Student: The target is uracil phosphoribosyltransferase: MVLQLRVYVPEHPLVKHWLAVARDQNTPSVLFKTAMTELGRWLTYEAARQWLPTLETSVKTPLAECAATFIDPSVPIAVVPILRAGLALLEGAQSLLPLASTYHLGLARNEETLEVSCYLNKLPASFDPATRVLILEPMLATGGSISMAMAEITGRGVDPTLIRLISVVAAPPALQKLSQNYPSLNIYTAIIDEGLNSGGYIVPGLGDAGDRAFGTY

The starting minibinder is: MKDVLKVADNVRVLRYENGFLARILHDDGSKSYHVLTHDEGEPYDDALKAKLKAQAAAIAEAEQ

The predicted pose of the binder on its target:
């Protein structure tokens, strides 16, 4: 079995539309948050394909019995927003995964060293091996935060092939780091941007997703 | 996008500012992107292009 990092960029006008709203510097914080909610919803929809566990059975309609497919409620689903920016995608993701447990991860990057530290960890001590994990991280720039999140999640027993990551903007340096360490991860992003500027910011990007979503300028 | 190299009808190498990706078009119309490797500081010449195309072709074959 050949395992390699896969990145999908859904070709859908709704994803493109809300990405454009999020990119526009003139978009006010309220509308930016709306755009991020919609991106969270539709990227979760795309990521759920062939990831959600299903149960085949039958149902009785008012007219006949027929075959039916349900989401299997016995298989745990976890949503992991990486704070702060990942919260902007959370509402949309939860709208499609209402039975999922949400486990917040607070990660901060030191602006001088670029080292990442964890200031909040709500992950359980271990996960059931069948758990599906959806990670929410709008900006994949250098890959430091997501690499720490992957280590924390896989260290708790999650099968990496059952992890999905949604992001809004990804840059090749983050993808390169992830491909070295987590080749079985599947990523769904609204776009892959050209790269990083000298300050480590994604270009063209969309600015600071956390500040724009939560109005903290 | 800095450059695009054709490997096959359904396979491209995409050059970004900070890296290279293979783009594969699948039979159902979906596209997947895969990281390609190269040595740090390696010049973007015909030798590197050939290495990138070979990696992309191998990934595409494995994805069939």
């Amino acid at each position: 079995m050949v395992l390699q990092l896969r990145v999908y960029v859904p070709e859908h006008p709704l994803v493109k539309h809300w990405l454009a709203v999020a990119r526009d510097q003139n978009t006010p914080s309220v509308l930016f948050k709306t755009a991020m909610t919609e991106l969270g919803r539709w990227l979760t929809y795309e990521a759920a394909r062939q990831w959600l566990p299903t149960l085949e059975t039958s149902v009785k309609t008012p007219l006949a019995e027929c075959a039916a497919t349900f989401i299997d409620p016995s298989v745990p689903i976890a949503v992991v927003p990486i704070l702060r920016a990942g919260l902007a995608l959370l509402e949309g993701a939860q709208s499609l995964l209402p039975l999922a447990s949400t486990y917040h991860l607070g990660l901060a990057r030191n602006e001088e060293t670029l080292e990442v530290s964890c200031y909040l960890n709500k992950l359980p001590a271990s996960f059931d091996p069948a758990t599906r994990v959806l990670i929410l991280e709008p900006m994949l720039a250098t890959g430091g935060s997501i690499s720490m999140a992957m280590a924390e999640i896989t260290g708790r027993g999650v099968d990496p092939t059952l992890i999905r990551l949604i992001s809004v903007v990804a840059a090749p340096p983050a993808l390169q780091k992830l491909s070295q360490n987590y080749p079985s991860l599947n990523i769904y992003t609204a776009i892959i941007d050209e790269g990083l500027n000298s300050g480590g910011y994604i270009v063209p990007g969309l600015g600071d997703a956390g500040d724009r979503a939560f109005g903290t300028y | 996008m800095k450059d695009v190299l054709k490997v096959a009808d359904n396979v491209r190498v995409l050059r970004y500012e900070n890296g290279f990706l293979a783009r594969i078009l699948h039979d159902d119309g979906s596209k997947s992107y895969h990281v390609l490797t190269h040595d740090e500081g390696e010049p973007y010449d015909d030798a590197l292009k050939a290495k990138l195309k070979a990696q992309a072709a191998a990934i595409a074959e494995a994805e069939q």

All structures and binding effects here are computed, not measured in a laboratory. What does the first trial, H34V, do?

Tutor: Binder His34 rests against target Gln4 and Arg6 and hydrogen-bonds to the backbone of target Leu5. With valine, predicted affinity is lower. Val34 still touches Gln4 and Arg6, but its side chain cannot make the hydrogen bond, which may explain the loss. The starting design remains the baseline.

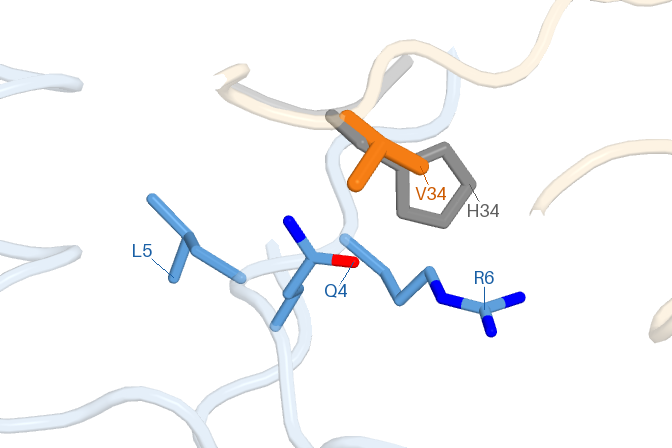
H34V beside target Gln4, Leu5 and Arg6, with the old side chain gray, the new one orange and target residues blue. Each close-up shows one of several predicted models, with close polar atoms joined by dashes; the discussion ignores those that don't recur across predictions.

Student: What about Y16R?

Tutor: Binder Tyr16 lies against target Pro172, Ile192, Asp193 and Glu194. The replacement brings a large predicted loss, and the binder cannot be placed reliably. Despite the acidic neighbors, a flexible, positive side chain seems a poor substitute for the ring.

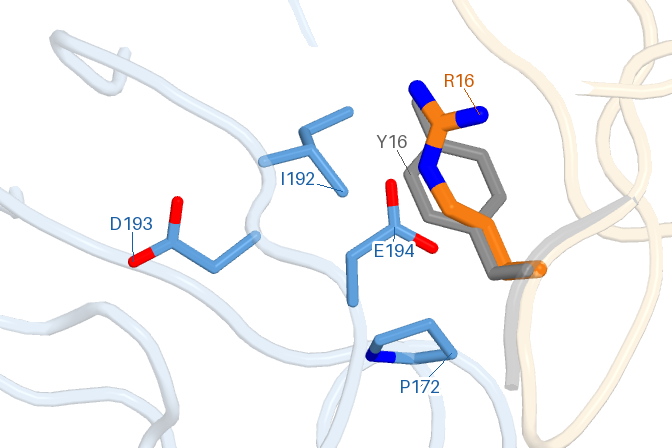
Y16R with target Pro172, Ile192, Asp193 and Glu194.

Student: And A62M, in the binder's helix?

Tutor: Ala62 has no stable contact with the target. The variant is predicted to bind more weakly. Met62 grazes target Val2 and Gln4, and the binder shifts: its Tyr16 gains a hydrogen bond to target Gln176 but leaves Ile192, Asp193 and Glu194. The shift may cost more than the new contacts provide.

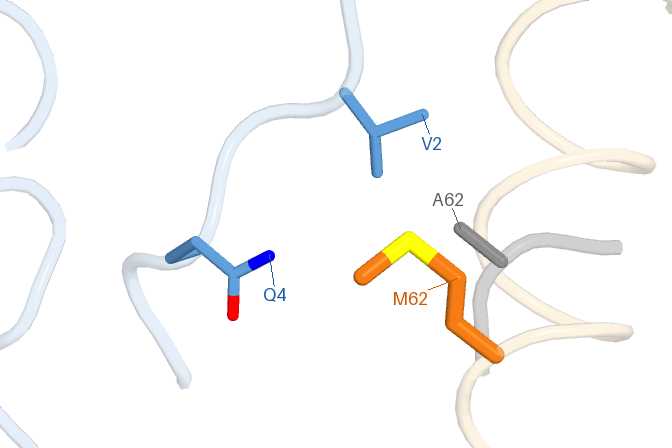
A62M near target Val2 and Gln4.

Student: How does Y33I fare?

Tutor: Binder Tyr33 pairs backbone to backbone with target Val7, as neighboring strands do, and nestles against target Val7, Val9 and Ile192. Isoleucine is predicted to be very harmful, leaving no trustworthy binding arrangement. Its shorter, branched side chain probably cannot cover that hydrophobic patch.

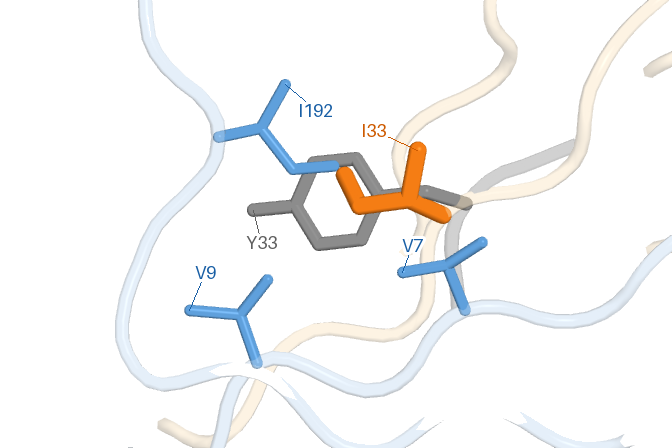
Y33I with target Val7, Val9 and Ile192.

Student: What happens with H34F and E63D together?

Tutor: Binder His34 contacts target Gln4, Leu5 and Arg6, while binder Glu63 hydrogen-bonds to Gln4 and forms a salt bridge with Arg6. Predicted affinity is higher, and this becomes the baseline. Phe34 lies against all three target residues, Asp63 only brushes Arg6, and binder Ser30 gains contacts with target Tyr8 and Pro10. Binder Glu17 also leaves the like-charged target Glu194. Better packing and less repulsion may contribute, but neither replacement can be credited alone.

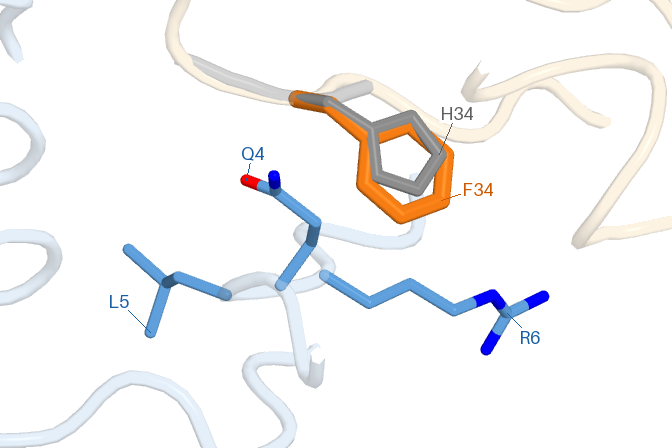
H34F beside target Gln4, Leu5 and Arg6.

Student: What if that ring grows, with F34W?

Tutor: Binder Phe34 covers target Gln4, Leu5 and Arg6. Tryptophan is predicted to destabilize the complex, so phenylalanine stays. Trp34 misses Leu5, while binder Tyr16, Leu21 and Val35 lose touch with target Glu194, Ile192 and Gln176, respectively. The bulkier ring may disturb how the binder sits.

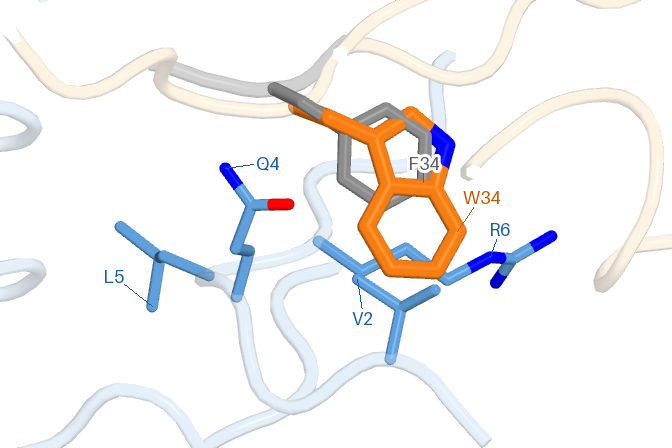
F34W with target Val2, Gln4, Leu5 and Arg6.

Student: How about Y33L with V35W?

Tutor: Binder Tyr33 pairs with target Val7 and covers Val9 and Ile192; binder Val35 fits against Leu175, Gln176 and Ser179 on a target helix. Predicted affinity is far lower, with no dependable placement. Leucine may fill too little space or tryptophan too much, but the trial cannot separate them.

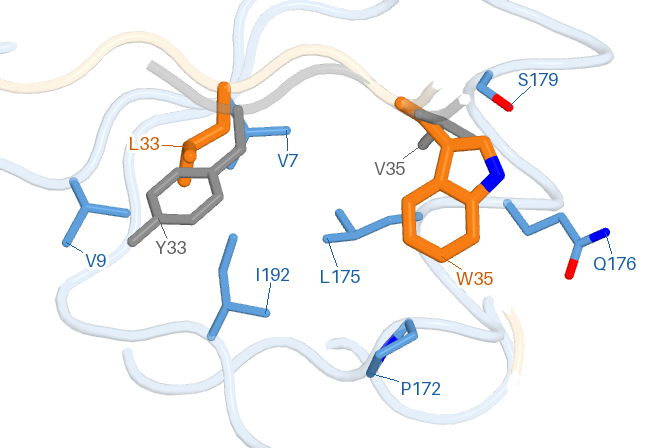
Y33L and V35W amid target Val7, Val9, Leu175, Gln176, Ser179 and Ile192.

Student: And Y33F with V35S?

Tutor: The old residues meet the same hydrophobic patch and helix. This pair is also predicted to bind far more weakly, and its contacts are uncertain. Phenylalanine keeps the ring but drops the hydroxyl, while serine gives up nonpolar surface. Either could matter.

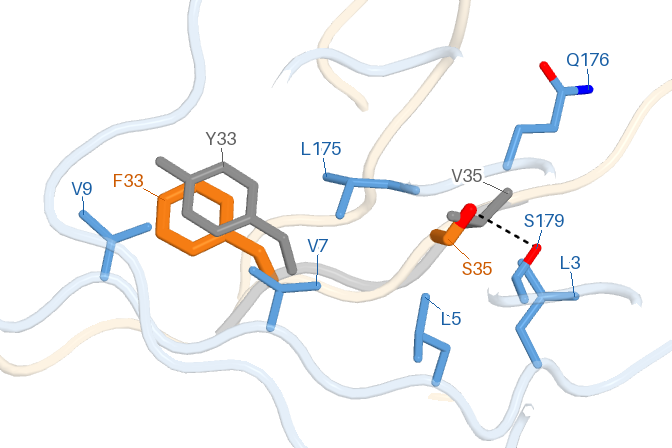
Y33F and V35S amid target Val7, Val9, Leu175, Gln176 and Ser179.

Student: What does D39P do?

Tutor: Asp39 sits in a binder loop, without lasting target contact. The result is a predicted gain, and Pro39 joins the baseline. It makes no steady contact either. Elsewhere, binder Met1 reaches target Ile192 as binder Leu21 leaves it, and binder Tyr16 trades target Glu194 for a hydrogen bond to Gln176. Proline restricts the backbone, so it may act by shaping the loop.

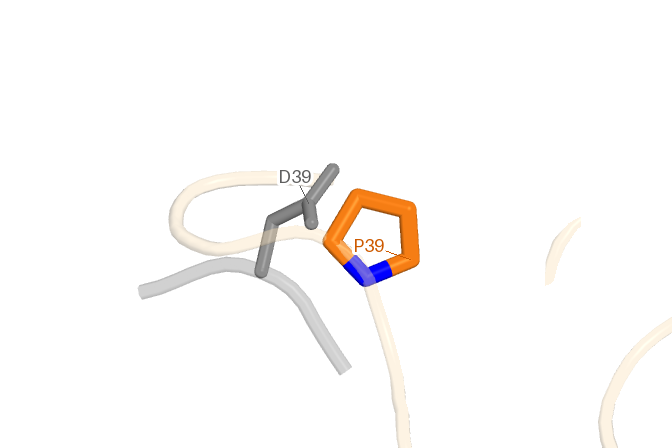
D39P, with no target residue close enough to draw.

Student: What about T37K and Y44F?

Tutor: Both are binder loop positions that do not engage the target. The pair is predicted to stabilize the complex, and both are carried forward. Neither new residue makes a steady contact, so the contacts do not explain this result.

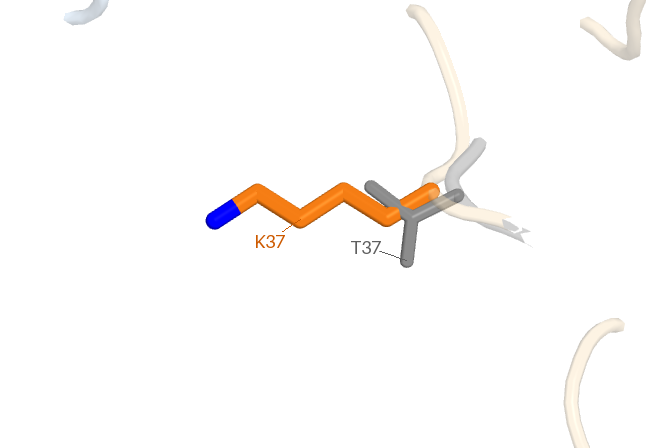
T37K, with no target residue near enough to show.

Student: How does S30F turn out?

Tutor: Binder Ser30 hydrogen-bonds to target Tyr8 and rests against it and Pro10. The replacement is predicted to be very harmful. Phe30 touches both and reaches target Glu46 and Tyr188, and binder Lys31 gains a salt bridge to target Glu11. Yet the hydrogen bond is gone, suggesting that a small, polar fit matters more here than added contact.

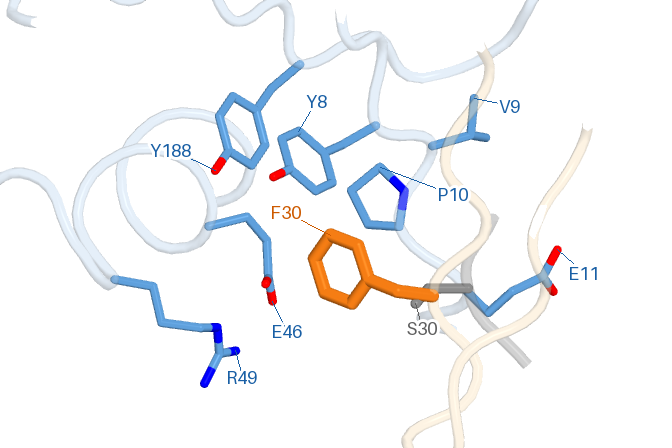
S30F with target Tyr8, Pro10, Glu11, Glu46 and Tyr188.

Student: And Y16H together with S30Y?

Tutor: Binder Tyr16 now touches target Pro172 and hydrogen-bonds to Gln176, while binder Ser30 holds target Tyr8 and Pro10. A large predicted loss follows. His16 keeps only Pro172, and Tyr30 merely leans on Tyr8. The lost hydrogen bonds may be responsible, and the salt bridge from binder Lys31 to target Glu11 again fails to compensate.

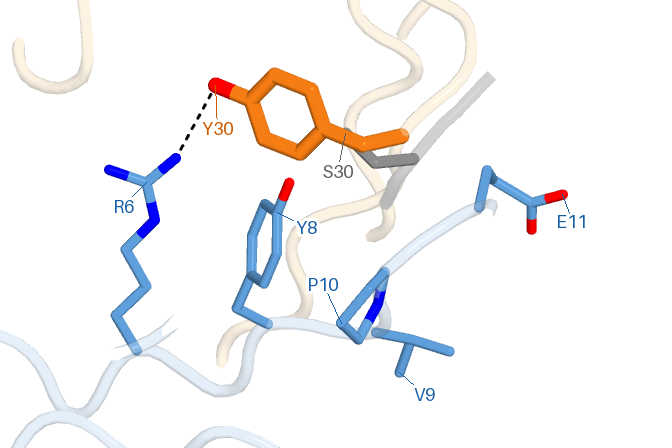
S30Y along target Arg6, Tyr8, Val9, Pro10 and Glu11.

Student: What comes of M1V with A58Y?

Tutor: Binder Met1 touches target Ile192 and hydrogen-bonds through its backbone to Glu194; binder Ala58 has no regular partner. Predicted affinity is much lower. Val1 only rests against Glu194, and Tyr58 makes no steady contact. Losing methionine's reach is a plausible cause, though the tyrosine could act indirectly.

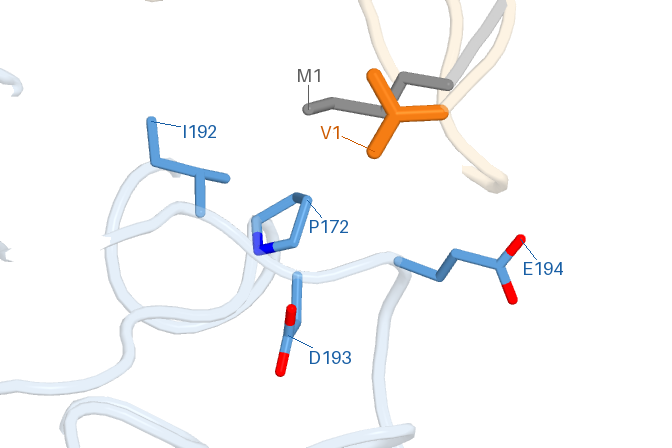
M1V near target Pro172, Ile192, Asp193 and Glu194.

Student: What about V35L alone?

Tutor: Binder Val35 meets target Leu175, Gln176 and Ser179. With leucine, the design is predicted to bind much more weakly. Leu35 loses Ser179, although binder Lys31 gains its salt bridge to target Glu11. Both side chains are hydrophobic, so size and shape probably decide the fit.

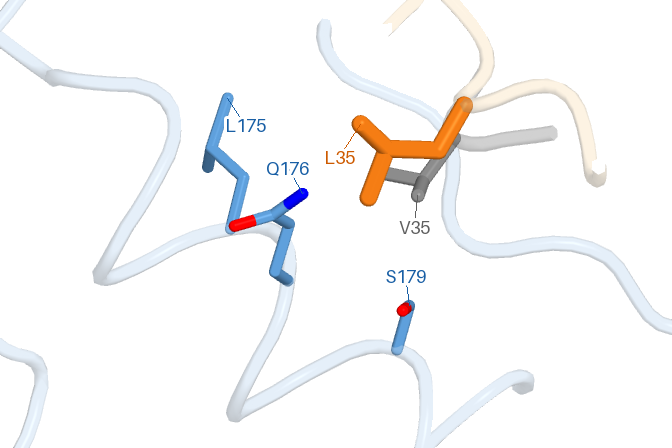
V35L against target Leu175, Gln176 and Ser179.

Student: How do Y33Q and A62G fare?

Tutor: Binder Tyr33 engages target Val7, Val9 and Ile192, whereas binder Ala62 has no stable contact. The pair is predicted to destabilize the complex greatly, and no reliable arrangement emerges. Polar glutamine may suit the patch poorly, and glycine may loosen the binder's helix.

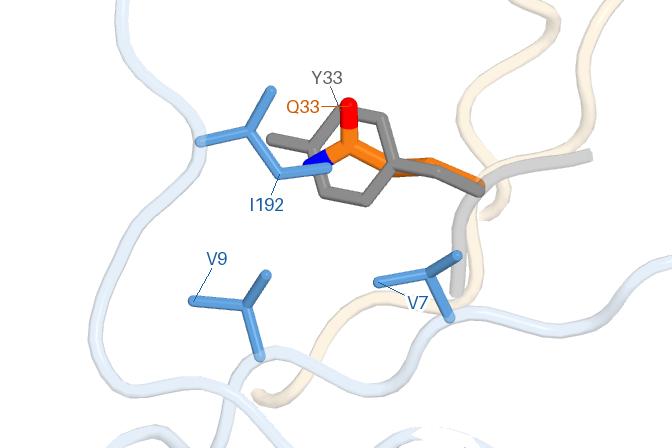
Y33Q with target Val7, Val9 and Ile192.

Student: And K31F with S32E?

Tutor: Binder Lys31 pairs its backbone with target Val9, and binder Ser32 touches and hydrogen-bonds to target Arg6. The predicted loss is large, with the binder's position uncertain. Glutamate could in principle attract Arg6, but either replacement might disrupt the strand pairing.

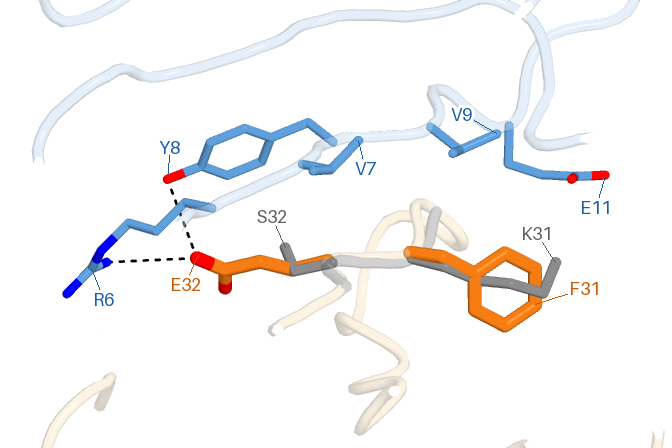
K31F and S32E along target Arg6, Val7, Tyr8, Val9 and Glu11.

Student: What do S32T and A58E do?

Tutor: Binder Ser32 has that hydrogen bond to target Arg6, and binder Ala58 has no steady partner. The pair is predicted to be harmless, with affinity about unchanged, so the baseline stays. Thr32 touches Arg6 without the bond, Glu58 skims target Met1 and Val2, and binder Phe34 loses target Leu5. Those lost contacts may be dispensable here, or offset.

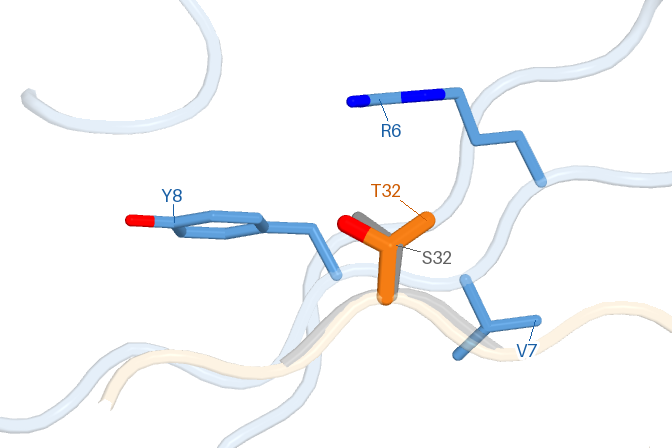
S32T beside target Arg6, Val7 and Tyr8.

Student: Which design is best overall?

Tutor: The one carrying H34F, T37K, D39P, Y44F and E63D. It is predicted to bind far more tightly than the start, with a confidently modelled interface: MKDVLKVADNVRVLRYENGFLARILHDDGSKSYFVLKHPEGEPFDDALKAKLKAQAAAIAEADQ

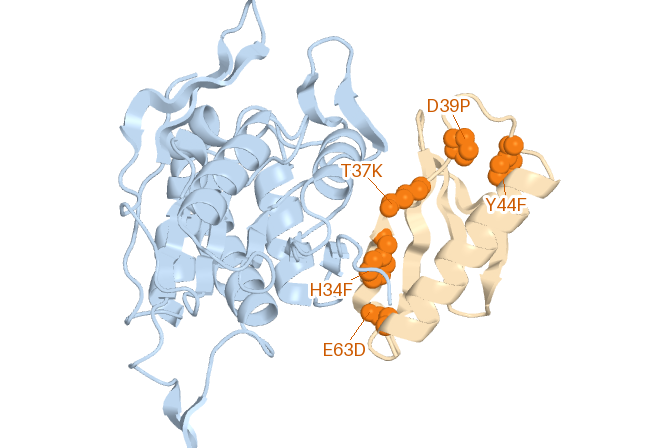
The final complex, with the target pale blue, the binder pale orange and side chains that differ from the start as orange spheres.

Student: So what does this target want from a binder?

Tutor: The predictions favor a binder strand whose Lys31 and Tyr33 pair with the backbone of target Val9 and Val7. Along it, they favor small, polar Ser30 at target Tyr8, serine or perhaps threonine at position 32 beside target Arg6, aromatic Tyr33 over target Val9 and Ile192, Phe34 across target Gln4 to Arg6, and compact Val35 against the target helix.

Around that strand, binder Tyr16 meets target Pro172 and Gln176, binder Met1 meets target Ile192 and Glu194, and binder Ile59 touches target Gln4. Binder Asp63 forms a salt bridge with target Arg6 in the final model. Loop replacements outside the interface can also bring predicted gains.

The predictions disfavor extra bulk at binder positions 30 and 35, valine or tryptophan at 34, arginine at 16, and losing the ring at 33.